# A nanobody on BioD: the CDR2 and CDR3 interface, one replacement at a time

The target is a bacterial ATP-dependent dethiobiotin synthetase, BioD, an enzyme of biotin synthesis. The binder is a nanobody of 124 residues, numbered here straight along the chain rather than by an antibody scheme.

Target sequence: MHKKEYFVSGIDTDCGKTYITGLLAYKLKKSGIKIITSKLVQTGCQGISEDILEHRRIMKSEILSEDKSGLTCPFVYSFPASPHLSAKIDNKPMKLDIIRESTKQLLQNYDIVLAEGAGGLMVPITENYLTIDYIKENNLPLILVSSSKLGSINHTLLSIELCLLNKINLHAVIYNKLPDENKVISKESFKYIASYLKTKFPNAKIFQSDLLEVKKLFEL

Starting design: QVQLVESGGGLVQAGGSLKVSCAASGRSISDYNMAWFRQAPGKEREFVSGITWEDYTAYADSVKGRFTISRDNTKNTVSLQMDSLKPEDTAVYYCAAVPLSVALLIFPRVLDYWGQGTQVTVSS

Modelled complex:
Amino acid sequence: MHKKEYFVSGIDTDCGKTYITGLLAYKLKKSGIKIITSKLVQTGCQGISEDILEHRRIMKSEILSEDKSGLTCPFVYSFPASPHLSAKIDNKPMKLDIIRESTKQLLQNYDIVLAEGAGGLMVPITENYLTIDYIKENNLPLILVSSSKLGSINHTLLSIELCLLNKINLHAVIYNKLPDENKVISKESFKYIASYLKTKFPNAKIFQSDLLEVKKLFEL
Amino acid sequence: QVQLVESGGGLVQAGGSLKVSCAASGRSISDYNMAWFRQAPGKEREFVSGITWEDYTAYADSVKGRFTISRDNTKNTVSLQMDSLKPEDTAVYYCAAVPLSVALLIFPRVLDYWGQGTQVTVSS
């Protein structure tokens, strides 16, 4: 198995990235893949990242030794804001080289690392450095989580166009159907997004959250 | 500023036990995640054990099952009980601390505060 890191980001903070990351990890684990998740940075909590804990719950896994040592989320800020502000308030700057080294250590023991971002693509992780800059600089294949919420077409198309402008490796879009409040709207929104994606990124994959095919998604 | 002072090092025969302690002053250890590192002559500092403010513990593979880290907030101390000692455990043992926002303890360069160290020597 070729060892690989994928970055999971979303169209916004509430699109269900944590749920989708955990679900992907669970399905990969069930497929016999050595899979772990990580969190780029956690804000608004103390201790082990709450998003990591949610991944473990969805994966039906215990808290891992890598979680207890902080390897899966090296920086956890208490103030609930964007990462750059939370780090400033705590007066402890985030160190991207530490995050990269931590991921390198995870890849020594795992075939796939799913690294979840904080918020969306334009969220500043340091004062002058955005989440999308991190994805681009590290050549990370991006899994973009979309949603069925009102306004999601706009946010999804903006995210896709931003990926195009920045020459991001947009690997896949996952349309999170939860909550699925209106099946007609979600079906039509998915169709619209899929068509748009095919035009702009013809090699990118697209799946609905209830019809994930991880072997196709991860080219297993 | 937290100040850290290690004690309890010494000479012990292989297979023996030793407890090293780290006394903190200036600040409460409840404000920090704490770790032990060690450095043998000619080698880089390496992670031994860590404990978070929530009492999650982590251990290097080379010491798992033999070493136990603990914290006493009332005495403002962190301790490392070292059992089944081996000559390879011979090193200067350092106590270190970092603010709670840093969950990762295994890389020495993330730790902000360090003690002066205590020598542990394990004879064969």

In the modelled complex, CDR3 does most of the work. S101, A103 and L104 pair through their backbones with the target loop at P74 and V76, while V102 rests against F75 and K92. Further along, F107, R109 and V110 meet the target helix that carries D97, I98, E101 and Q105. R109 forms salt bridges with D97 and E101, and D112 forms one with K92. CDR2 covers a neighbouring patch: W53 lies on Q46, Y56 on I48 and K68, and A58 on S69.

The structures are computed, and the effect of each replacement was inferred from how a structure prediction model rated the interface; nothing was measured. Each design was compared with the baseline, the best design so far, which changed only when a new design was predicted to be better.

## The first half of CDR3 and the tip of CDR2

V102I was a predicted loss for binding. V102 sits in CDR3, where its side chain lies against target F75 and K92. The model could not place the isoleucine reliably against either. The two residues are equally greasy, so the likely problem is the extra bulk. The baseline kept V102.

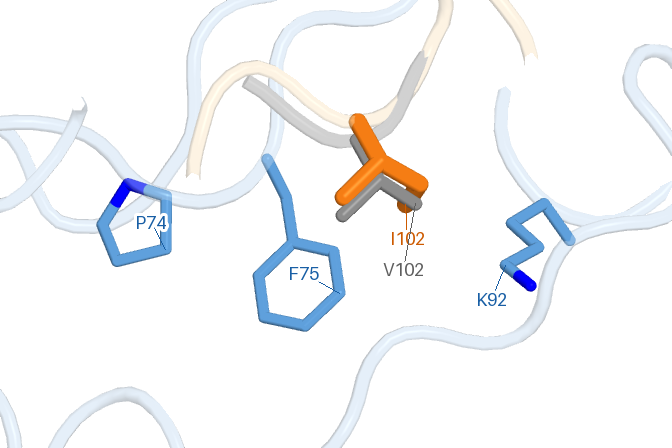
Close-up of V102I, with the old side chain in gray, the new one in orange and target residues P74, F75 and K92 in blue. Each close-up shows one of several predicted models, with close polar atoms joined by dashes; the text goes by what most predictions agree on, which may be fewer bonds.

Predicted binding after E54Q was stronger. Position 54, in CDR2, only grazes target Q46, G47 and I48, and it did so equally before and after. The contacts therefore don't explain the gain. What changed was the charge, and a neutral side chain may simply sit more easily beside these uncharged neighbours. Q54 entered the baseline.

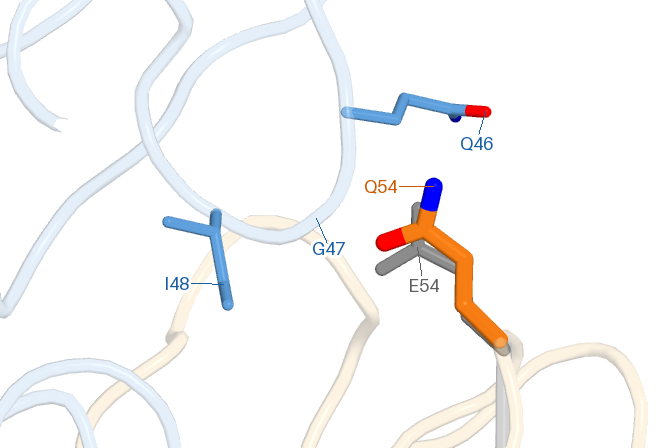
Close-up of E54Q, with target residues Q46, G47 and I48 drawn.

If I had to sum up L104S in a word, it'd be worse, as far as the model can tell. L104, in mid-CDR3, packed on target G70, L71 and P74 and shared a backbone hydrogen bond with P74. Serine kept that bond and touched P74, but lost G70 and L71. A few new contacts nearby, such as S101 with D90, did not make up for it. The small, polar side chain probably gave up too much greasy contact. L104 stayed.

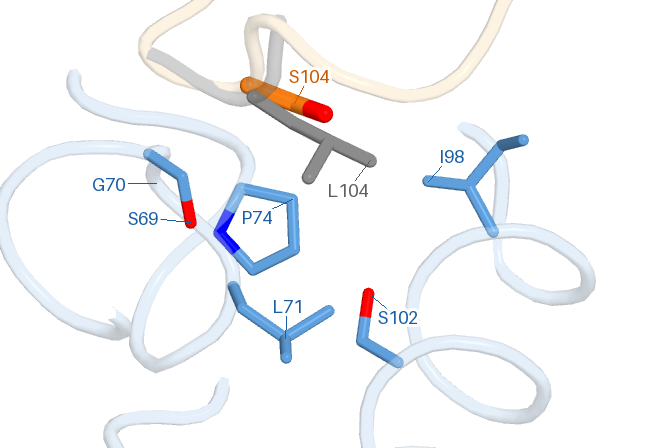
Close-up of L104S, with target residues S69, G70, L71, P74, I98 and S102 drawn.

Relative to the baseline, S101T made the modelled interaction with the target far weaker. S101 pairs backbone to backbone with V76 and packs on Y77. With threonine, the model had no reliable placement for the residue. Both side chains carry a hydroxyl, so the added methyl group is the likelier culprit. S101 stayed.

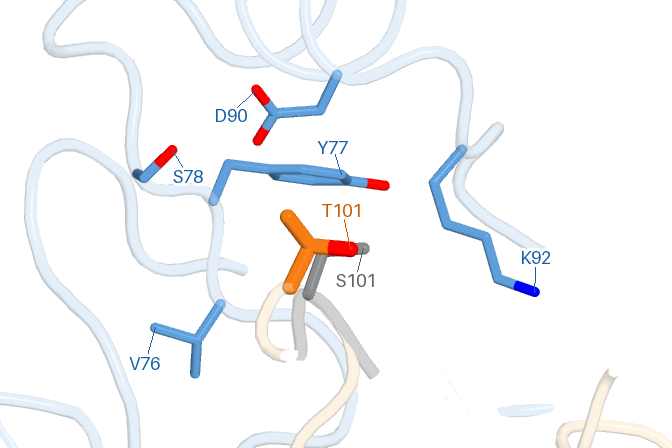
Close-up of S101T, with target residues V76, Y77, S78, D90 and K92 drawn.

## The base of CDR3 beside K92, and L104 again

With V98I made, the binder was predicted to grip the target more loosely than the baseline does, though only probably. V98, at the start of CDR3, brushed against target K92. Isoleucine held no steady contact there, while S101 picked up D90. Such small shifts explain little, and V98 stayed.

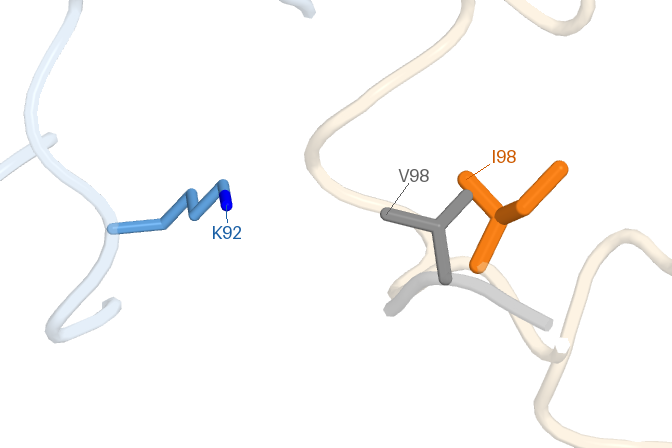
Close-up of V98I, with target residue K92 drawn.

V98E was a large predicted loss for binding. On paper, a negative charge beside the positive K92 looks attractive, yet the model could not settle the glutamate in any dependable position. The contacts don't say why; evidently the opposite charge was not enough. The baseline was unchanged.

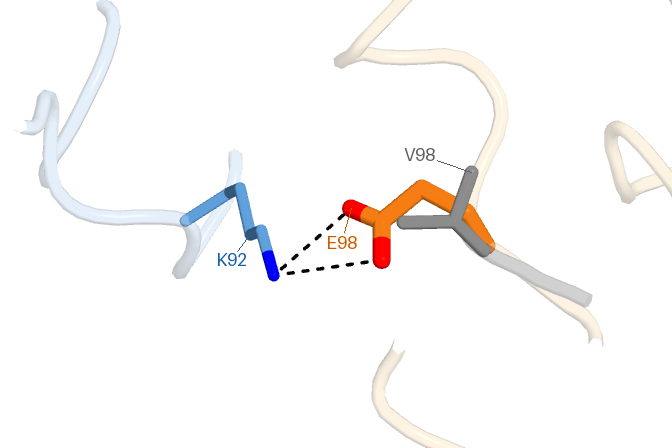
Close-up of V98E, with target residue K92 drawn.

Predicted binding after L104Y was much weaker. This is the leucine that packs on G70, L71 and P74, and tyrosine in its place had no trustworthy pose. Tyrosine is bigger and carries a hydroxyl, so it probably suits a space filled by leucine poorly. L104 stayed again.

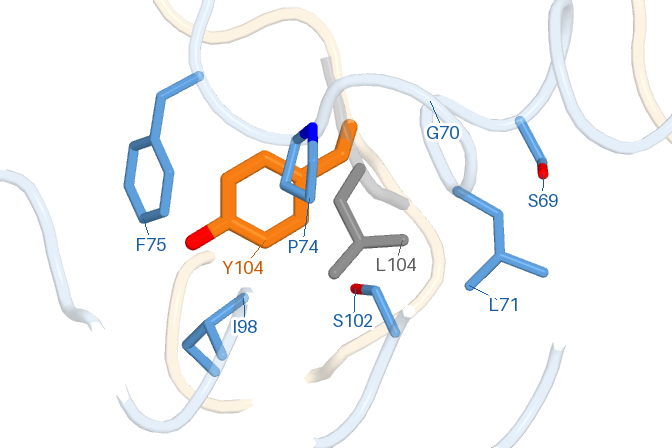
Close-up of L104Y, with target residues S69, G70, L71, P74, F75, I98 and S102 drawn.

If I had to sum up Q54V + V98P in a word, it'd be worse, again by prediction. Both positions lost their light touches on the target, Q54 with Q46, G47 and I48, and V98 with K92. The salt bridge between D112 and K92 also disappeared, and losing that charge pairing may account for much of the result. The pair was made together, so neither replacement can be blamed alone. Neither was kept.

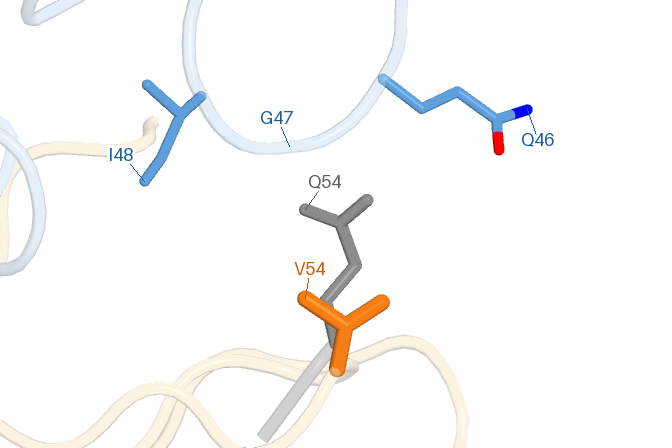
Close-up of Q54V, with target residues Q46, G47 and I48 drawn.

## The CDR2 face over Q46, K68 and S69

Relative to the baseline, A58L made the predicted interaction with the target stronger. A58, late in CDR2, packed on S69 alone; leucine reached K68 as well. Y56 lost its contact with I63 in exchange. The larger nonpolar side chain probably gained by covering more of the target. L58 joined the baseline.

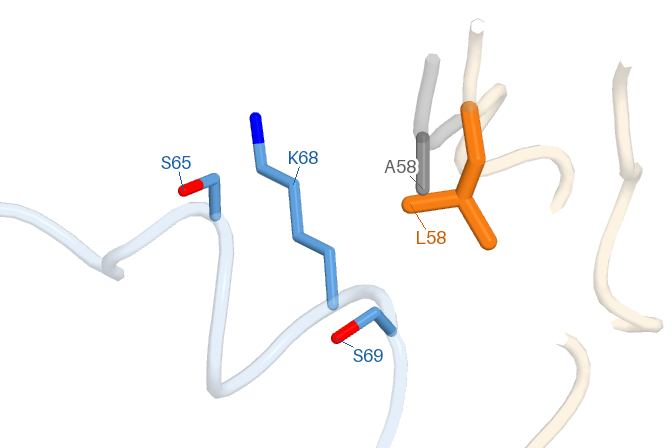
Close-up of A58L, with target residues S65, K68 and S69 drawn.

Once W53F was made, the binder was expected to grip the target more tightly than the baseline did. By this stage W53 packed on both Q46 and G47, and phenylalanine packed on the same two. The contacts don't account for the gain, though a smaller ring that stays aromatic may fit this spot more comfortably. F53 was carried forward.

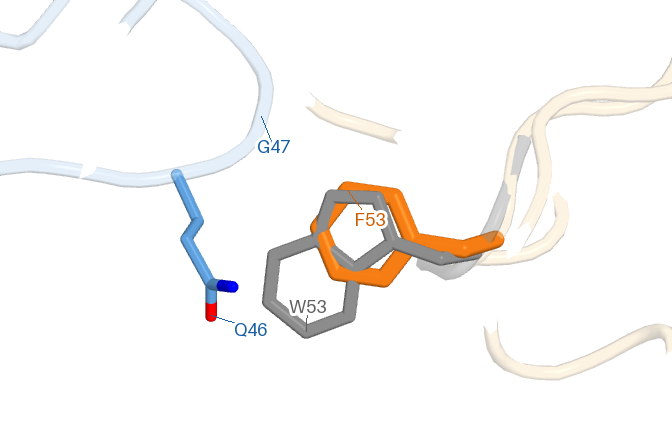
Close-up of W53F, with target residues Q46 and G47 drawn.

T52N was a predicted loss for binding. T52 only brushed K68, and asparagine lost even that. Y56 and L58 also let go of K68, while I106 gained S69. The weaker hold on K68 is the likeliest reason. T52 stayed.

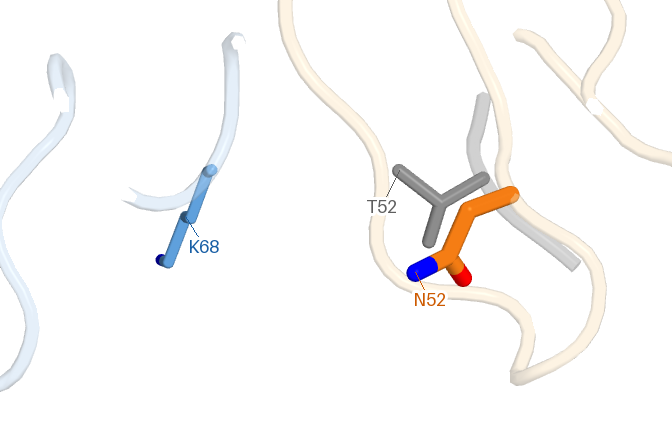
Close-up of T52N, with target residue K68 drawn.

Predicted binding after L58A + L111Y was stronger. Position 58 returned to its original alanine, giving up K68 but keeping S69. L111, near the end of CDR3, had no steady target contact, and neither did the tyrosine that replaced it. Elsewhere, Y56 regained I63 and L105 now packed on S69, which may have helped. The two replacements were not separated, so the credit can't be assigned. Both entered the baseline.

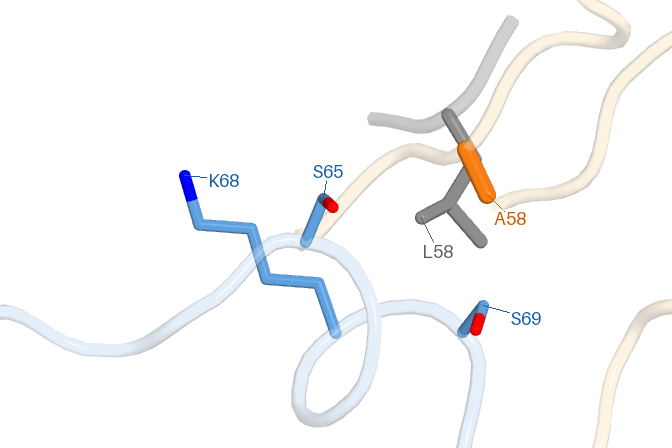
Close-up of L58A, with target residues S65, K68 and S69 drawn.

## CDR3 between the G70–Y77 loop and the helix

If I had to sum up S101N + A103E in a word, it'd be worse, on the model's evidence. Both backbone hydrogen bonds survived, to V76 and P74. N101 even added K92, and E103 added G47 and V76. More contacts did not mean a better prediction, and the contacts don't show why; both side chains are bulkier than the ones they replaced, which may have strained the fit. The baseline kept S101 and A103.

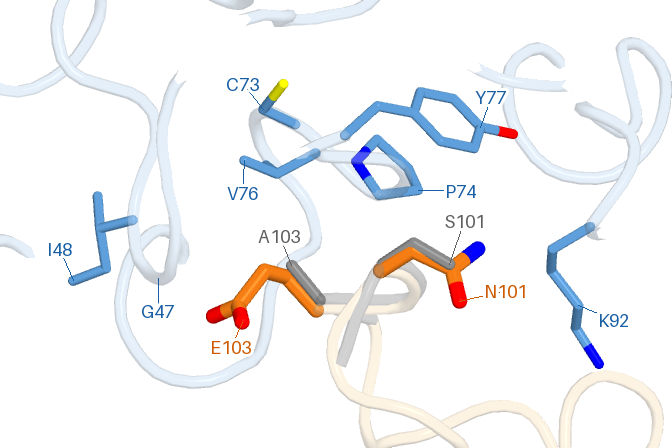
Close-up of A103E and S101N, with target residues G47, I48, C73, P74, V76, Y77 and K92 drawn.

Relative to the baseline, F107M made the predicted interaction neither stronger nor weaker. F107 packs on I98, E101, S102 and Q105 of the target helix. Methionine kept all but Q105, and L104 lost G70. A flexible nonpolar side chain apparently covers enough of the helix to serve. F107 remained in the baseline.

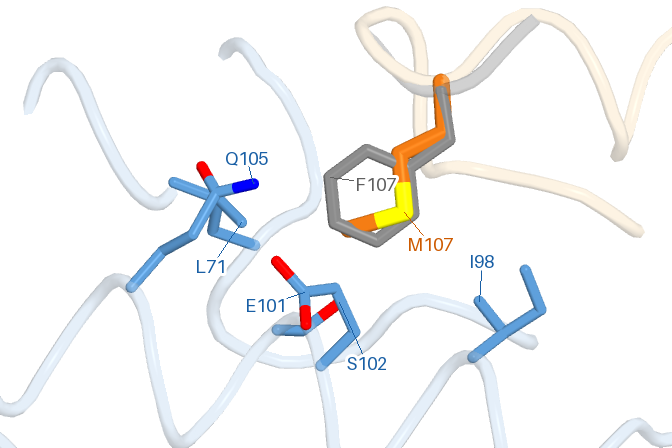
Close-up of F107M, with target residues L71, I98, E101, S102 and Q105 drawn.

With Q54N + L105Y made, the binder was predicted to grip the target far more loosely than the baseline does. L105 had been packing on S69 and sharing a backbone hydrogen bond with it. Neither new residue could be placed with any certainty. Tyrosine's size may be the trouble, but the pair was never split. Neither was kept.

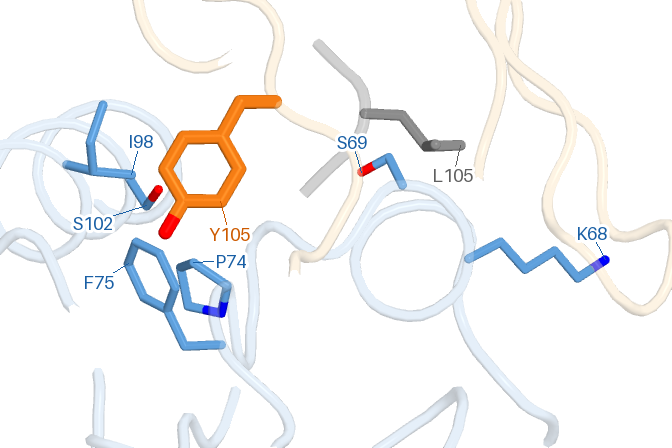
Close-up of L105Y laid onto the earlier design's pose, with target residues K68, S69, P74, F75, I98 and S102 drawn.

F107L was predicted to be binding-neutral. Leucine held I98 and E101 but lost S102 and Q105. As with methionine, a nonpolar side chain seems to be enough here, aromatic or not. F107 stayed.

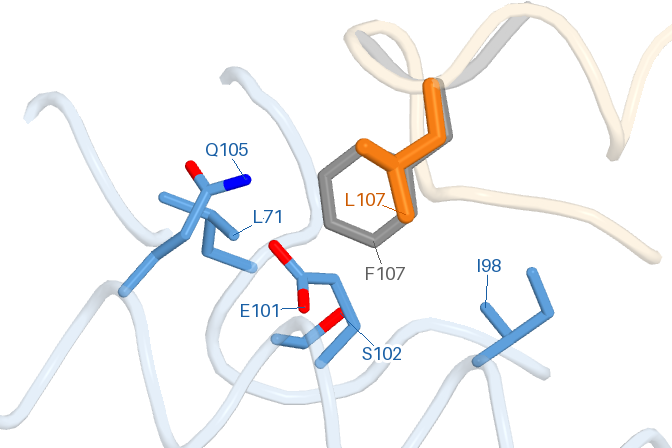
Close-up of F107L, with target residues L71, I98, E101, S102 and Q105 drawn.

## The best design

The best design is the baseline that came out of L58A + L111Y. It differs from the start by W53F, E54Q and L111Y, and is predicted to bind far better.

Final design: QVQLVESGGGLVQAGGSLKVSCAASGRSISDYNMAWFRQAPGKEREFVSGITFQDYTAYADSVKGRFTISRDNTKNTVSLQMDSLKPEDTAVYYCAAVPLSVALLIFPRVYDYWGQGTQVTVSS

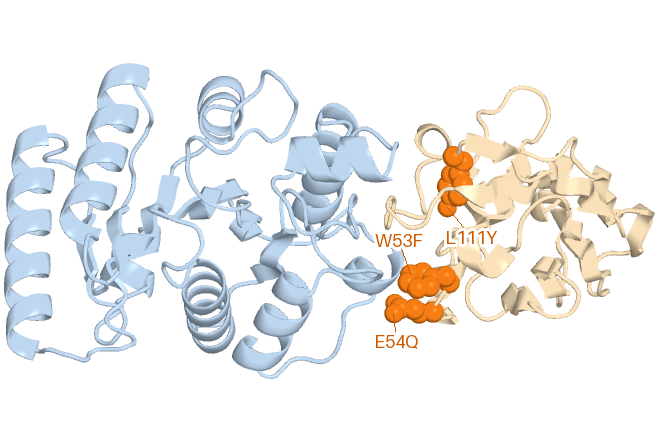
The whole final complex, with the target in pale blue, the binder in pale orange and the side chains that differ from the start as orange spheres.

## What this target wants from a binder

The predictions favor a CDR3 that lies snugly along the G70–Y77 loop. Position 101 wants to stay a small serine, and 102 a valine. Position 104 wants leucine: serine was too little, tyrosine apparently too much. Alanine at 103 and leucine at 105 look best left alone, though each was tested only alongside another replacement.

Against the helix, position 107 needs a nonpolar side chain but not a particular one. R109 and D112 place opposite charges beside D97 and K92. Neither was varied, so their importance is inferred from the contacts.

In CDR2, the predictions favor phenylalanine over tryptophan at 53, glutamine over glutamate at 54 and threonine over asparagine at 52. Position 58 accepted both leucine and alanine, in different backgrounds. The benefit of Y111 remains tied to the return of A58.

The main things to avoid are added bulk where CDR3 runs close to the loop, and a charge placed by simple attraction: glutamate at 98, beside K92, fared badly. Nor should contacts be counted as progress in themselves, since S101N + A103E gained several and was still predicted to bind less well.